# Antibody Fv variants against a Pseudomonadaceae phage tail assembly protein

Target: MTSDFLAGLGLSEAERGRIQDLGDSLRVTLLAPITYRHSKLEGERTLTELSLVKTLKGKHLKAMDQAGSGGIAQSLALVGALAGVPAQAMDELDARDMEVVLAVVEPFLPKPRRTGMS

Starting Fv, with heavy (H:) and light (L:) chains each numbered sequentially: VH: QVQLVQSGAEVKKPGSSVKVSCKASGYSFGLFSISWVRQAPGQGLEYLGIIKIRSGATNYNEKFKGRVTITADKSTSTAYMELSSLRSEDTAVYYCARLFFLMGMLDLAEIVWGQGTMVTVSS VL: DVVMTQSPLSLPVTLGQPASISCRSSQSLVNMNGKNLLYWFQQRPGQSPRRLIYEASNRYSGVPDRFSGSGSGTDFTLKISRVEAEDVGVYYCMQTTQLPLTFGQGTKLEIK

Computed backbone of the complex, before any changes:
């Protein structure tokens, strides 16, 4: 299903090919899989994709606030919360994947009227 | 190391245009925004506009409405600011700055300034 | 537009003495997360601006601890606990709650 919200996000054809609209969420296939420790009992976990819910809830905003200072840290915490992935796993995200993931999340966010920019 | 390197000084005649470049290095160019600010001799700092690098979305200070154009080239990691219909009062140092921009809020925890470009407008 | 007003505009200070610069905004700078979107920059003669304080009270990396920022809402202060010769320059506050970005007029700090 093609969505017009992907238009104007600066996505290449290759980048678009890594994004699937699942209705309630977007699935983004990563260029560089991320590995993180899930728990002591389960050890390391590898993610080849992120599934980002489209609905922003209070818990997602709370995750941003708890991340500490800096817009990058807050943005990664938001992405982690939308994907159901720990914030520390987001520290392993390749910069190219980070650009795409942050780009596709922005249309889900409230538009601030004061800046006049989308 | 994150760095913004601007093009060299320019001397221009009234009525002409100037295009200043800002080459970024040491970071993911598409992740950030570039803002342009100027400072006339002996004066304070003045915002010209901003571009979100990945989307190309721009905002301009209404004071310069129609005279300022900000662009970016991701392939060369370079942002540009063009000011047209130059007047003597446009004589200033022009700075680019790296900003992070999400949810309509600008975050400057990671701000980096370019070295500045002197533009002199005289007959 | 958010108007930013600094005082004083000229600040002669004796070496080793404290300095204090006020910045007031025409509108609250508090965002939805309770953070004050107010920034301080130092500009030494002939140089580009140097970052000092972000979000009203946080020092950027490499900024000496003699610099501190405080305040909230519409009233903010930059303090230098003991002025050194290298602190000479112009200090600007700036807000990022709205576009256009707006700066205070600047405060010129001089050693008397």
């Amino acid at each position: 299903m093609t969505s017009d919200f992907l238009a104007g996000l600066g996505l290449s054809e290759a980048e678009r090919g890594r994004i699937q609209d699942l209705g309630d969420s977007l699935r983004v296939t990563l260029l560089a899989p991320i590995t993180y420790r899930h728990s002591k009992l389960e050890g390391e976990r590898t993610l080849t994709e992120l599934s980002l819910v489209k609905t922003l809830k209070g818990k997602h905003l709370k995750a941003m606030d708890q991340a500490g200072s800096g817009g990058i840290a807050q943005s990664l915490a938001l992405v982690g919360a939308l994907a159901g992935v720990p914030a520390q796993a987001m520290d392993e995200l390749d910069a190219r994947d980070m650009e795409v993931v942050l780009a596709v999340v922005e249309p889900f966010l409230p538009k601030p009227r004061r800046t006049g920019m989308s | 190391q994150v760095q913004l390197v601007q093009s060299g000084a320019e001397v221009k005649k009234p009525g002409s245009s100037v295009k200043v470049s800002c080459k970024a290095s040491g970071y993911s160019f598409g992740l950030f925004s570039i803002s342009w600010v100027r400072q006339a001799p002996g004066q304070g700092l003045e915002y010209l506009g901003i571009i979100k690098i990945r989307s190309g979305a721009t905002n301009y200070n209404e004071k310069f409405k129609g005279r300022v154009t900000i662009t970016a080239d991701k392939s060369t990691s370079t942002a540009y600011m063009e000011l047209s219909s130059l007047r003597s009062e446009d004589t200033a140092v022009y700075y680019c700055a790296r900003l992070f921009f999400l949810m309509g809020m600008l975050d400057l925890a990671e701000i980096v300034w370019g070295q500045g470009t002197m533009v002199t407008v005289s007959s | 537009d958010v108007v930013m007003t600094q005082s004083p505009l000229s600040l002669p200070v004796t070496l080793g003495q404290p300095a204090s610069i006020s910045c007031r905004s025409s509108q609250s700078l508090v965002n939805m997360n309770g953070k004050n979107l107010l920034y301080w920059f130092q500009q030494r003669p002939g140089q580009s601006p140097r970052r000092l304080i972000y979000e009203a009270s946080n020092r950027y990396s490499g900024v000496p601890d003699r610099f501190s920022g405080s305040g909230s809402g519409t009233d903010f202060t930059l303090k230098i606990s003991r002025v050194e010769a290298e602190d000479v320059g112009v200090y600007y506050c700036m807000q990022t709650t709205q576009l256009p970005l707006t700066f205070g007029q600047g405060t010129k700090l001089e050693i008397k």

All structures are models, and every effect on binding is predicted from them rather than measured.

## CDR-H3 and the neighboring light chain

Step 1 makes the substitution H:L102K in the starting Fv, which serves as the template until a variant outranks it. The leucine rests against target S75 and L109 (target residues carry no prefix). The change is computed to be neutral and is not kept. Lysine contacts target L102 instead, while H:M103 gains V105 and loses M64, among other shifts that may cancel out.

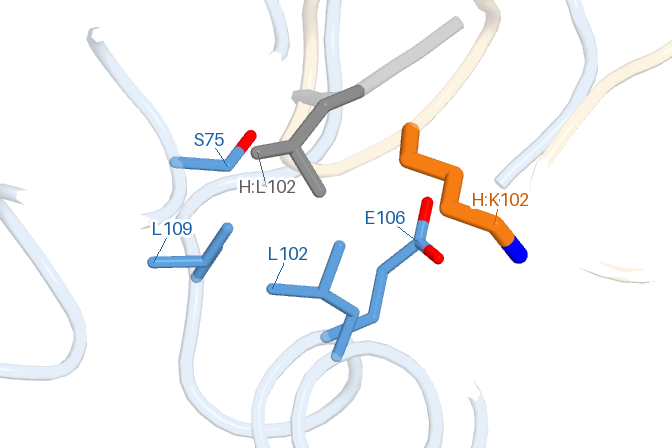
H:L102K near target S75, L102, E106 and L109, with the old side chain gray, the new one orange and target residues blue. Each close-up shows one of several predicted models, with close polar atoms joined by dashes; a bond that most other predictions lack is treated as absent in the text.

Step 2, L:Y54Q, replaces a framework tyrosine that grazes S69. The computed effect is negligible, and the template stays. Glutamine makes no lasting contact, suggesting that the tyrosine's contributes little.

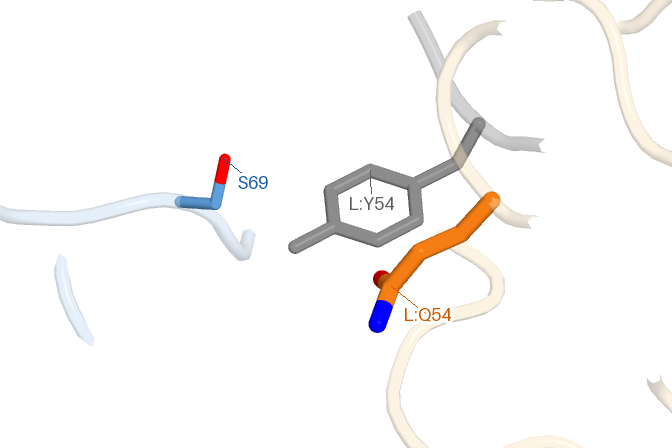
L:Y54Q beside target S69.

In step 3, L:L99M alters a CDR-L3 leucine lying against T115 and M117. It is computed to be neutral and is set aside. Methionine retains only T115, so the M117 contact seems dispensable at this position.

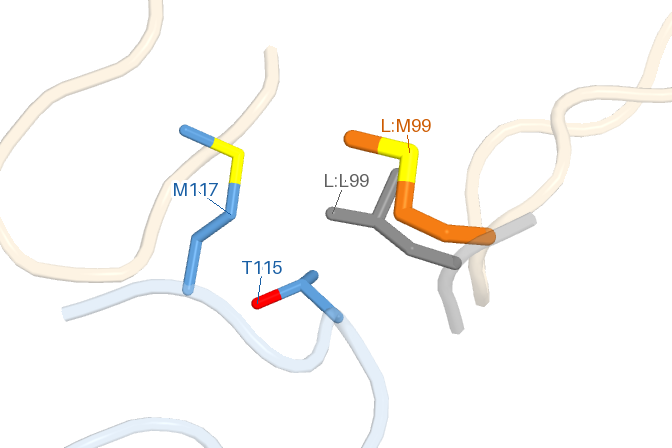
L:L99M with target T115 and M117.

Step 4, H:F101Y, adds a hydroxyl to a ring that also meets T115 and M117. No appreciable change is computed, leaving the template as it is. Tyrosine preserves both contacts, as expected of a similar ring, although H:K52 loses its hydrogen bond to the S118 backbone.

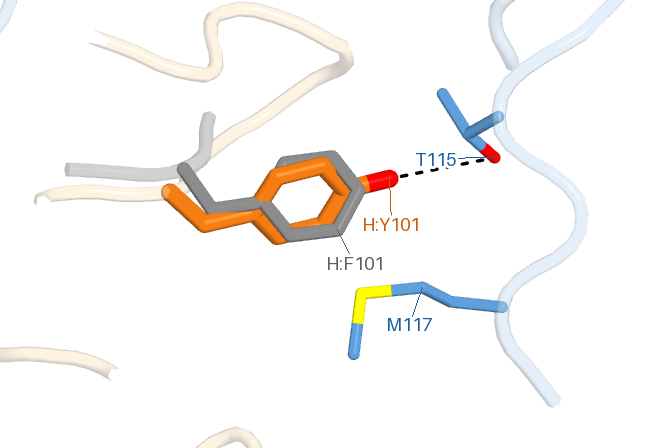
H:F101Y with target T115 and M117.

## CDR-H2 and the light-chain rim

Step 5 combines H:G30N + H:I50R + L:K35T. The isoleucine sits against M117, while the glycine and lysine only brush E99 and Q74, respectively. The combination is computed to be unfavorable and is dropped. H:N30 reaches E99, but neither H:R50 nor L:T35 holds a contact, and H:K52 loses M117 and S118. Placing another positive charge near H:K52 may be disruptive, though the three effects cannot be separated.

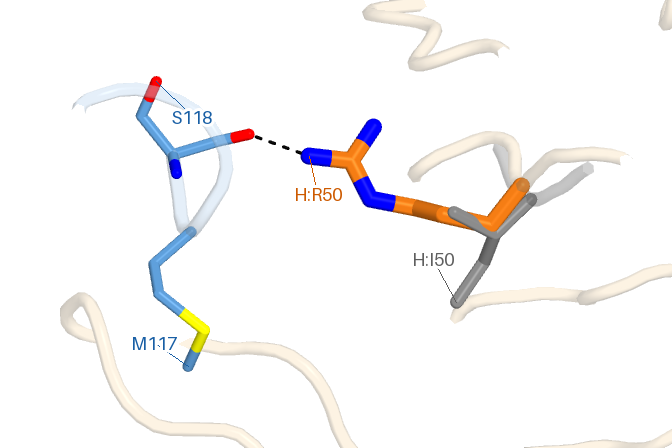
H:I50R near target M117 and S118.

Step 6, H:I50F + L:Y54W, changes the isoleucine at M117 and the tyrosine near S69. Computed to be neutral, the pair is not retained. Tryptophan covers S69 and G70, whereas H:F50 and H:K52 lack the former contacts with M117. H:L106 picks up that methionine, possibly compensating.

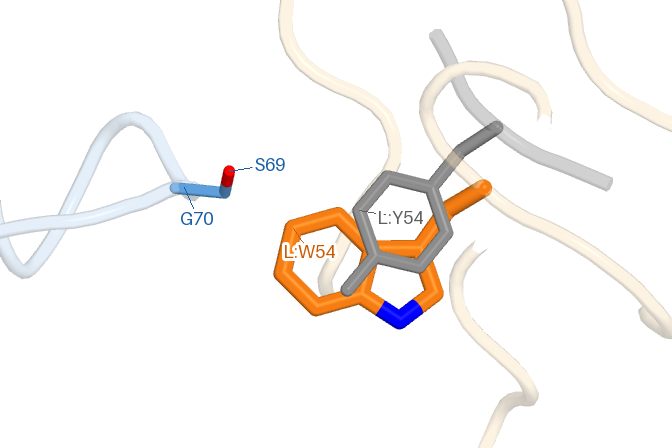
L:Y54W with target S69 and G70.

Step 7 introduces H:I53P + L:N33F + L:T97I. H:I53 has no stable contact, L:N33 skims D65 and Q74, and L:T97 just reaches R114. This set is computed to be favorable and becomes the template. L:F33 lies against M64 and D65, L:I97 meets R114, and L:M32 gains L61, while H:P53 stays off the target. Larger nonpolar side chains plausibly fill out a loose rim, but no single substitution can be credited.

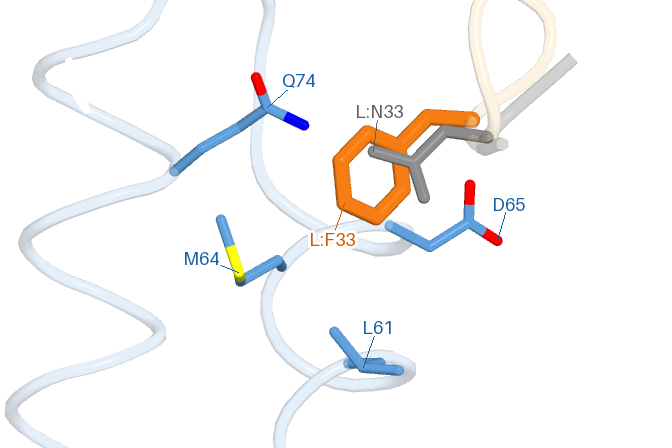
L:N33F among target L61, M64, D65 and Q74.

## Heavy-chain loops along the E99–E106 helix

Step 8 makes H:G30R + H:L31H in CDR-H1, where the glycine grazes E99 and the leucine contacts M98 and E99. The pair is computed to be strongly unfavorable and is discarded. H:R30 forms salt bridges with E15 and E99, and H:H31 touches M98 and L102. However, H:R54 loses its own E15 bridge and its hydrogen bond to the G10 backbone. The arginines may compete for one acidic patch, and polar histidine may replace leucine poorly.

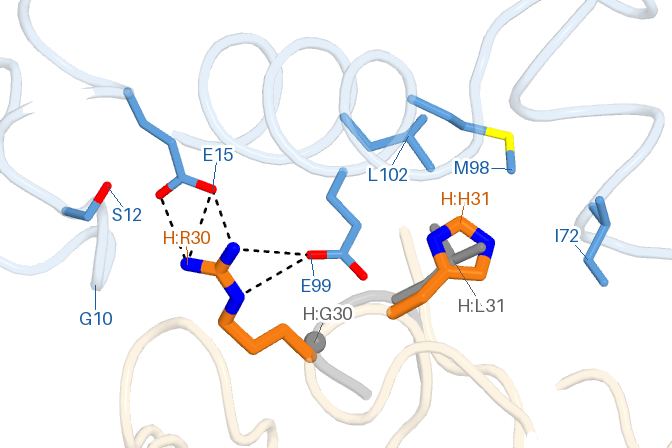
H:G30R + H:L31H near target G10, E15, M98, E99 and L102.

Step 9 is H:S28T + H:M103F + L:Q98E. The serine touches A95 and hydrogen-bonds to E99, the methionine contacts M64, L109 and P110, and the glutamine hydrogen-bonds to R114. Together they are computed to make little difference, so the template stands. H:T28 touches E99 without the hydrogen bond, L:E98 forms a salt bridge with R114, and H:F103 spreads across S75, L78, L102, V105, E106 and L109. H:L102 meanwhile loses S75 and L109, so the ring may partly displace its neighbor.

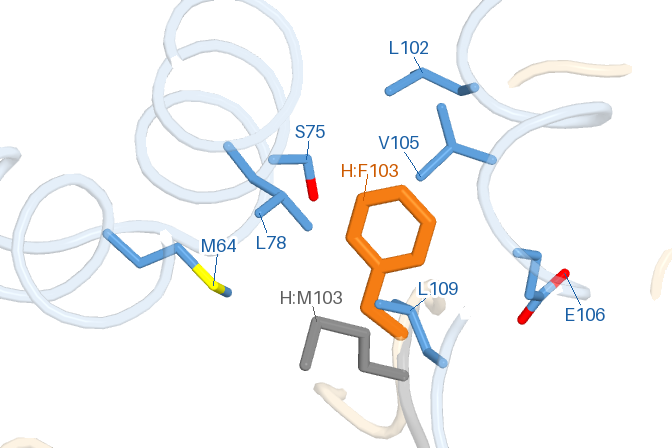
H:M103F among target M64, S75, L78, L102, V105, E106 and L109.

Step 10, H:K52G, removes a side chain that forms a salt bridge with E106 and leans on M117. The removal is computed to be unfavorable, and lysine is kept. Glycine loses the bridge and scarcely reaches M117. New contacts from H:A57 and H:T58 to the target's C-terminus apparently fail to make up for this.

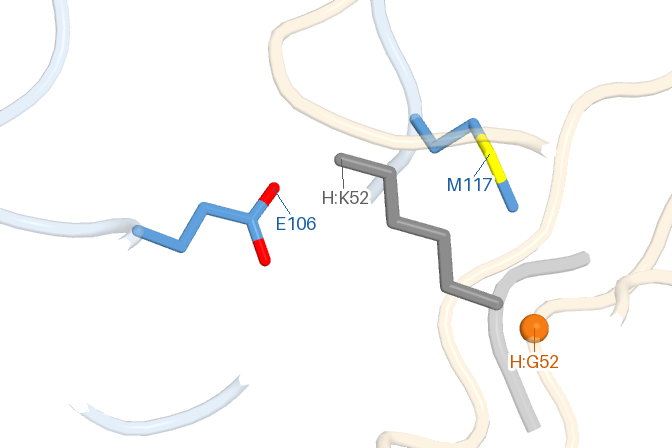
H:K52G with target E106 and M117.

In step 11, H:L102F replaces the leucine lying against S75 and L109. The substitution is computed to be favorable and enters the template. Phenylalanine keeps both partners and adds target L78, L102 and E106, while the H:M103 backbone hydrogen-bonds to E106. The ring probably fills this largely nonpolar site between helices better than either leucine or the lysine of step 1.

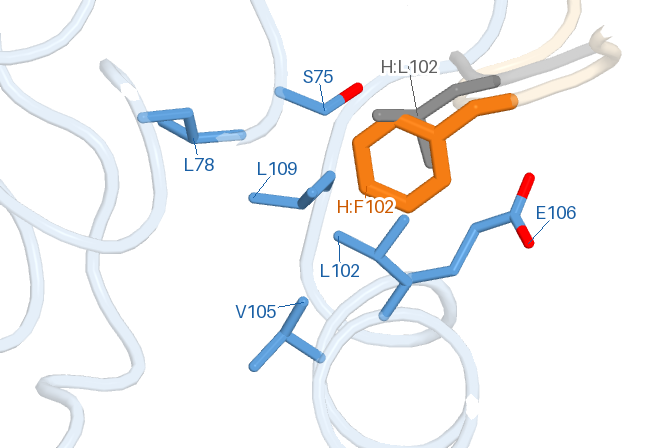
H:L102F among target S75, L78, L102, V105, E106 and L109.

## The target's C-terminal tail and G70–G71

Step 12 pairs L:Y54Q + L:I97Y, at the tyrosine brushing S69 and the isoleucine against R114. Computed to be favorable, both pass into the template. L:Q54 has no persistent contact, whereas L:Y97 lies against R114 and hydrogen-bonds to it through its own backbone. H:A57, H:T58 and H:N59 gain contacts along G116–S118, although other hydrogen bonds to R114 and S118 disappear. Because L:Y54Q alone is neutral on the starting template, L:I97Y is the likelier cause, perhaps because aromatic rings pair well with arginine.

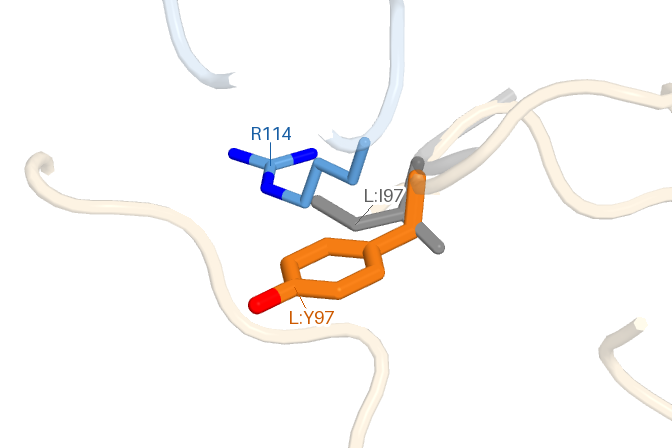
L:I97Y beside target R114.

Step 13 makes H:K52R + H:L106N. The lysine engages E106 and M117, and the leucine touches T115. The result is computed to be strongly unfavorable, and neither is adopted. Arginine preserves both of the lysine's contacts, but asparagine leaves T115, and H:A57 and H:T58 lose their hold on the tail. Lost nonpolar contact, the bulkier arginine, or both may unsettle this segment.

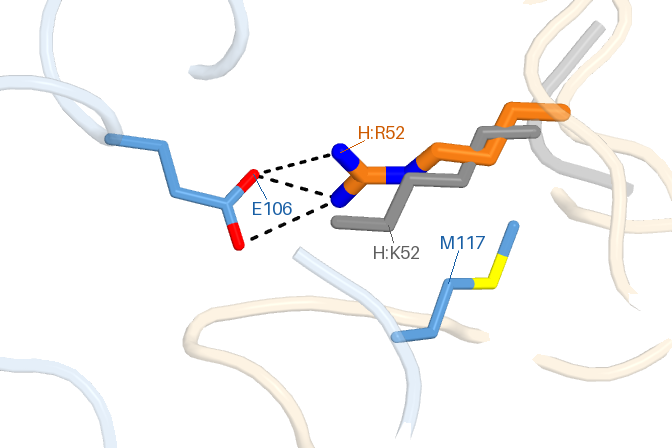
H:K52R with target E106 and M117.

Step 14, H:D107L, replaces an aspartate that contacts G70 and G71 and hydrogen-bonds to the G71 backbone. Leucine is computed to be unfavorable here, so aspartate remains. The new side chain touches only G71 and cannot hydrogen-bond, and tail contacts from H:A57 and H:T58 are also lost. Although H:L108 gains a backbone hydrogen bond with G71, this start of a helix probably suits a small, negatively charged acceptor.

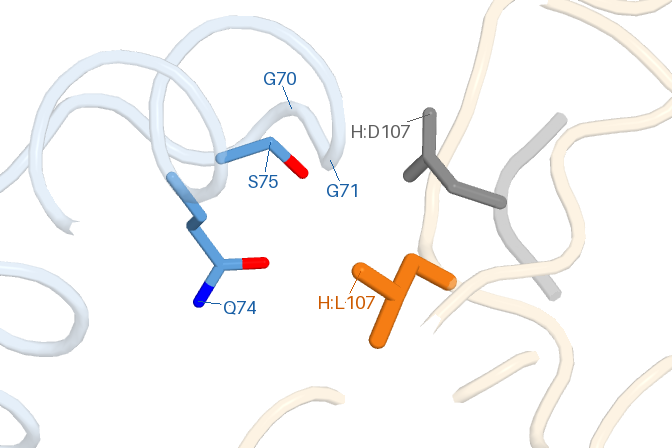
H:D107L near target G70, G71, Q74 and S75.

## The whole interface

The best variant is that of step 12, which carries H:I53P + H:L102F + L:N33F + L:Y54Q + L:T97Y relative to the start. It is computed to be far more favorable than the starting Fv, and its interface is modelled with confidence.

Final Fv: VH: QVQLVQSGAEVKKPGSSVKVSCKASGYSFGLFSISWVRQAPGQGLEYLGIIKPRSGATNYNEKFKGRVTITADKSTSTAYMELSSLRSEDTAVYYCARLFFFMGMLDLAEIVWGQGTMVTVSS VL: DVVMTQSPLSLPVTLGQPASISCRSSQSLVNMFGKNLLYWFQQRPGQSPRRLIQEASNRYSGVPDRFSGSGSGTDFTLKISRVEAEDVGVYYCMQTYQLPLTFGQGTKLEIK

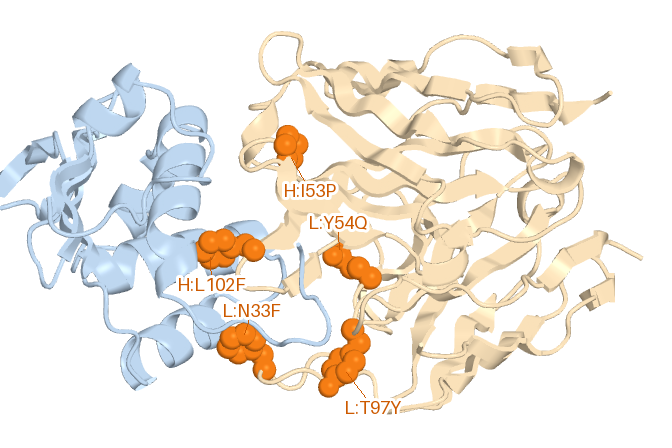
The final complex, with the target pale blue, the binder pale orange and side chains that differ from the start as orange spheres.

The predictions favor a nonpolar CDR-H3 against the target's helices, with H:F100 at I72 and S75, an aromatic H:F102 reaching L78 and L109, and H:M103 alongside. At the rim they favor variants with aromatic L:F33 by M64 and L:Y97 by R114, though neither is tested alone. Among polar contacts, they favor lysine at H:K52 facing E106, arginine at H:R54 facing E15 and E99, and a hydrogen-bond acceptor at H:D107 facing G71. L:Y54, L:L99 and H:F101 tolerate the replacements tried.

The models argue against removing the H:K52 side chain or putting leucine in place of H:D107. On the weaker evidence of combined substitutions, they also disfavor extra arginines near the existing basic residues, and polar replacements for H:L31 or H:L106.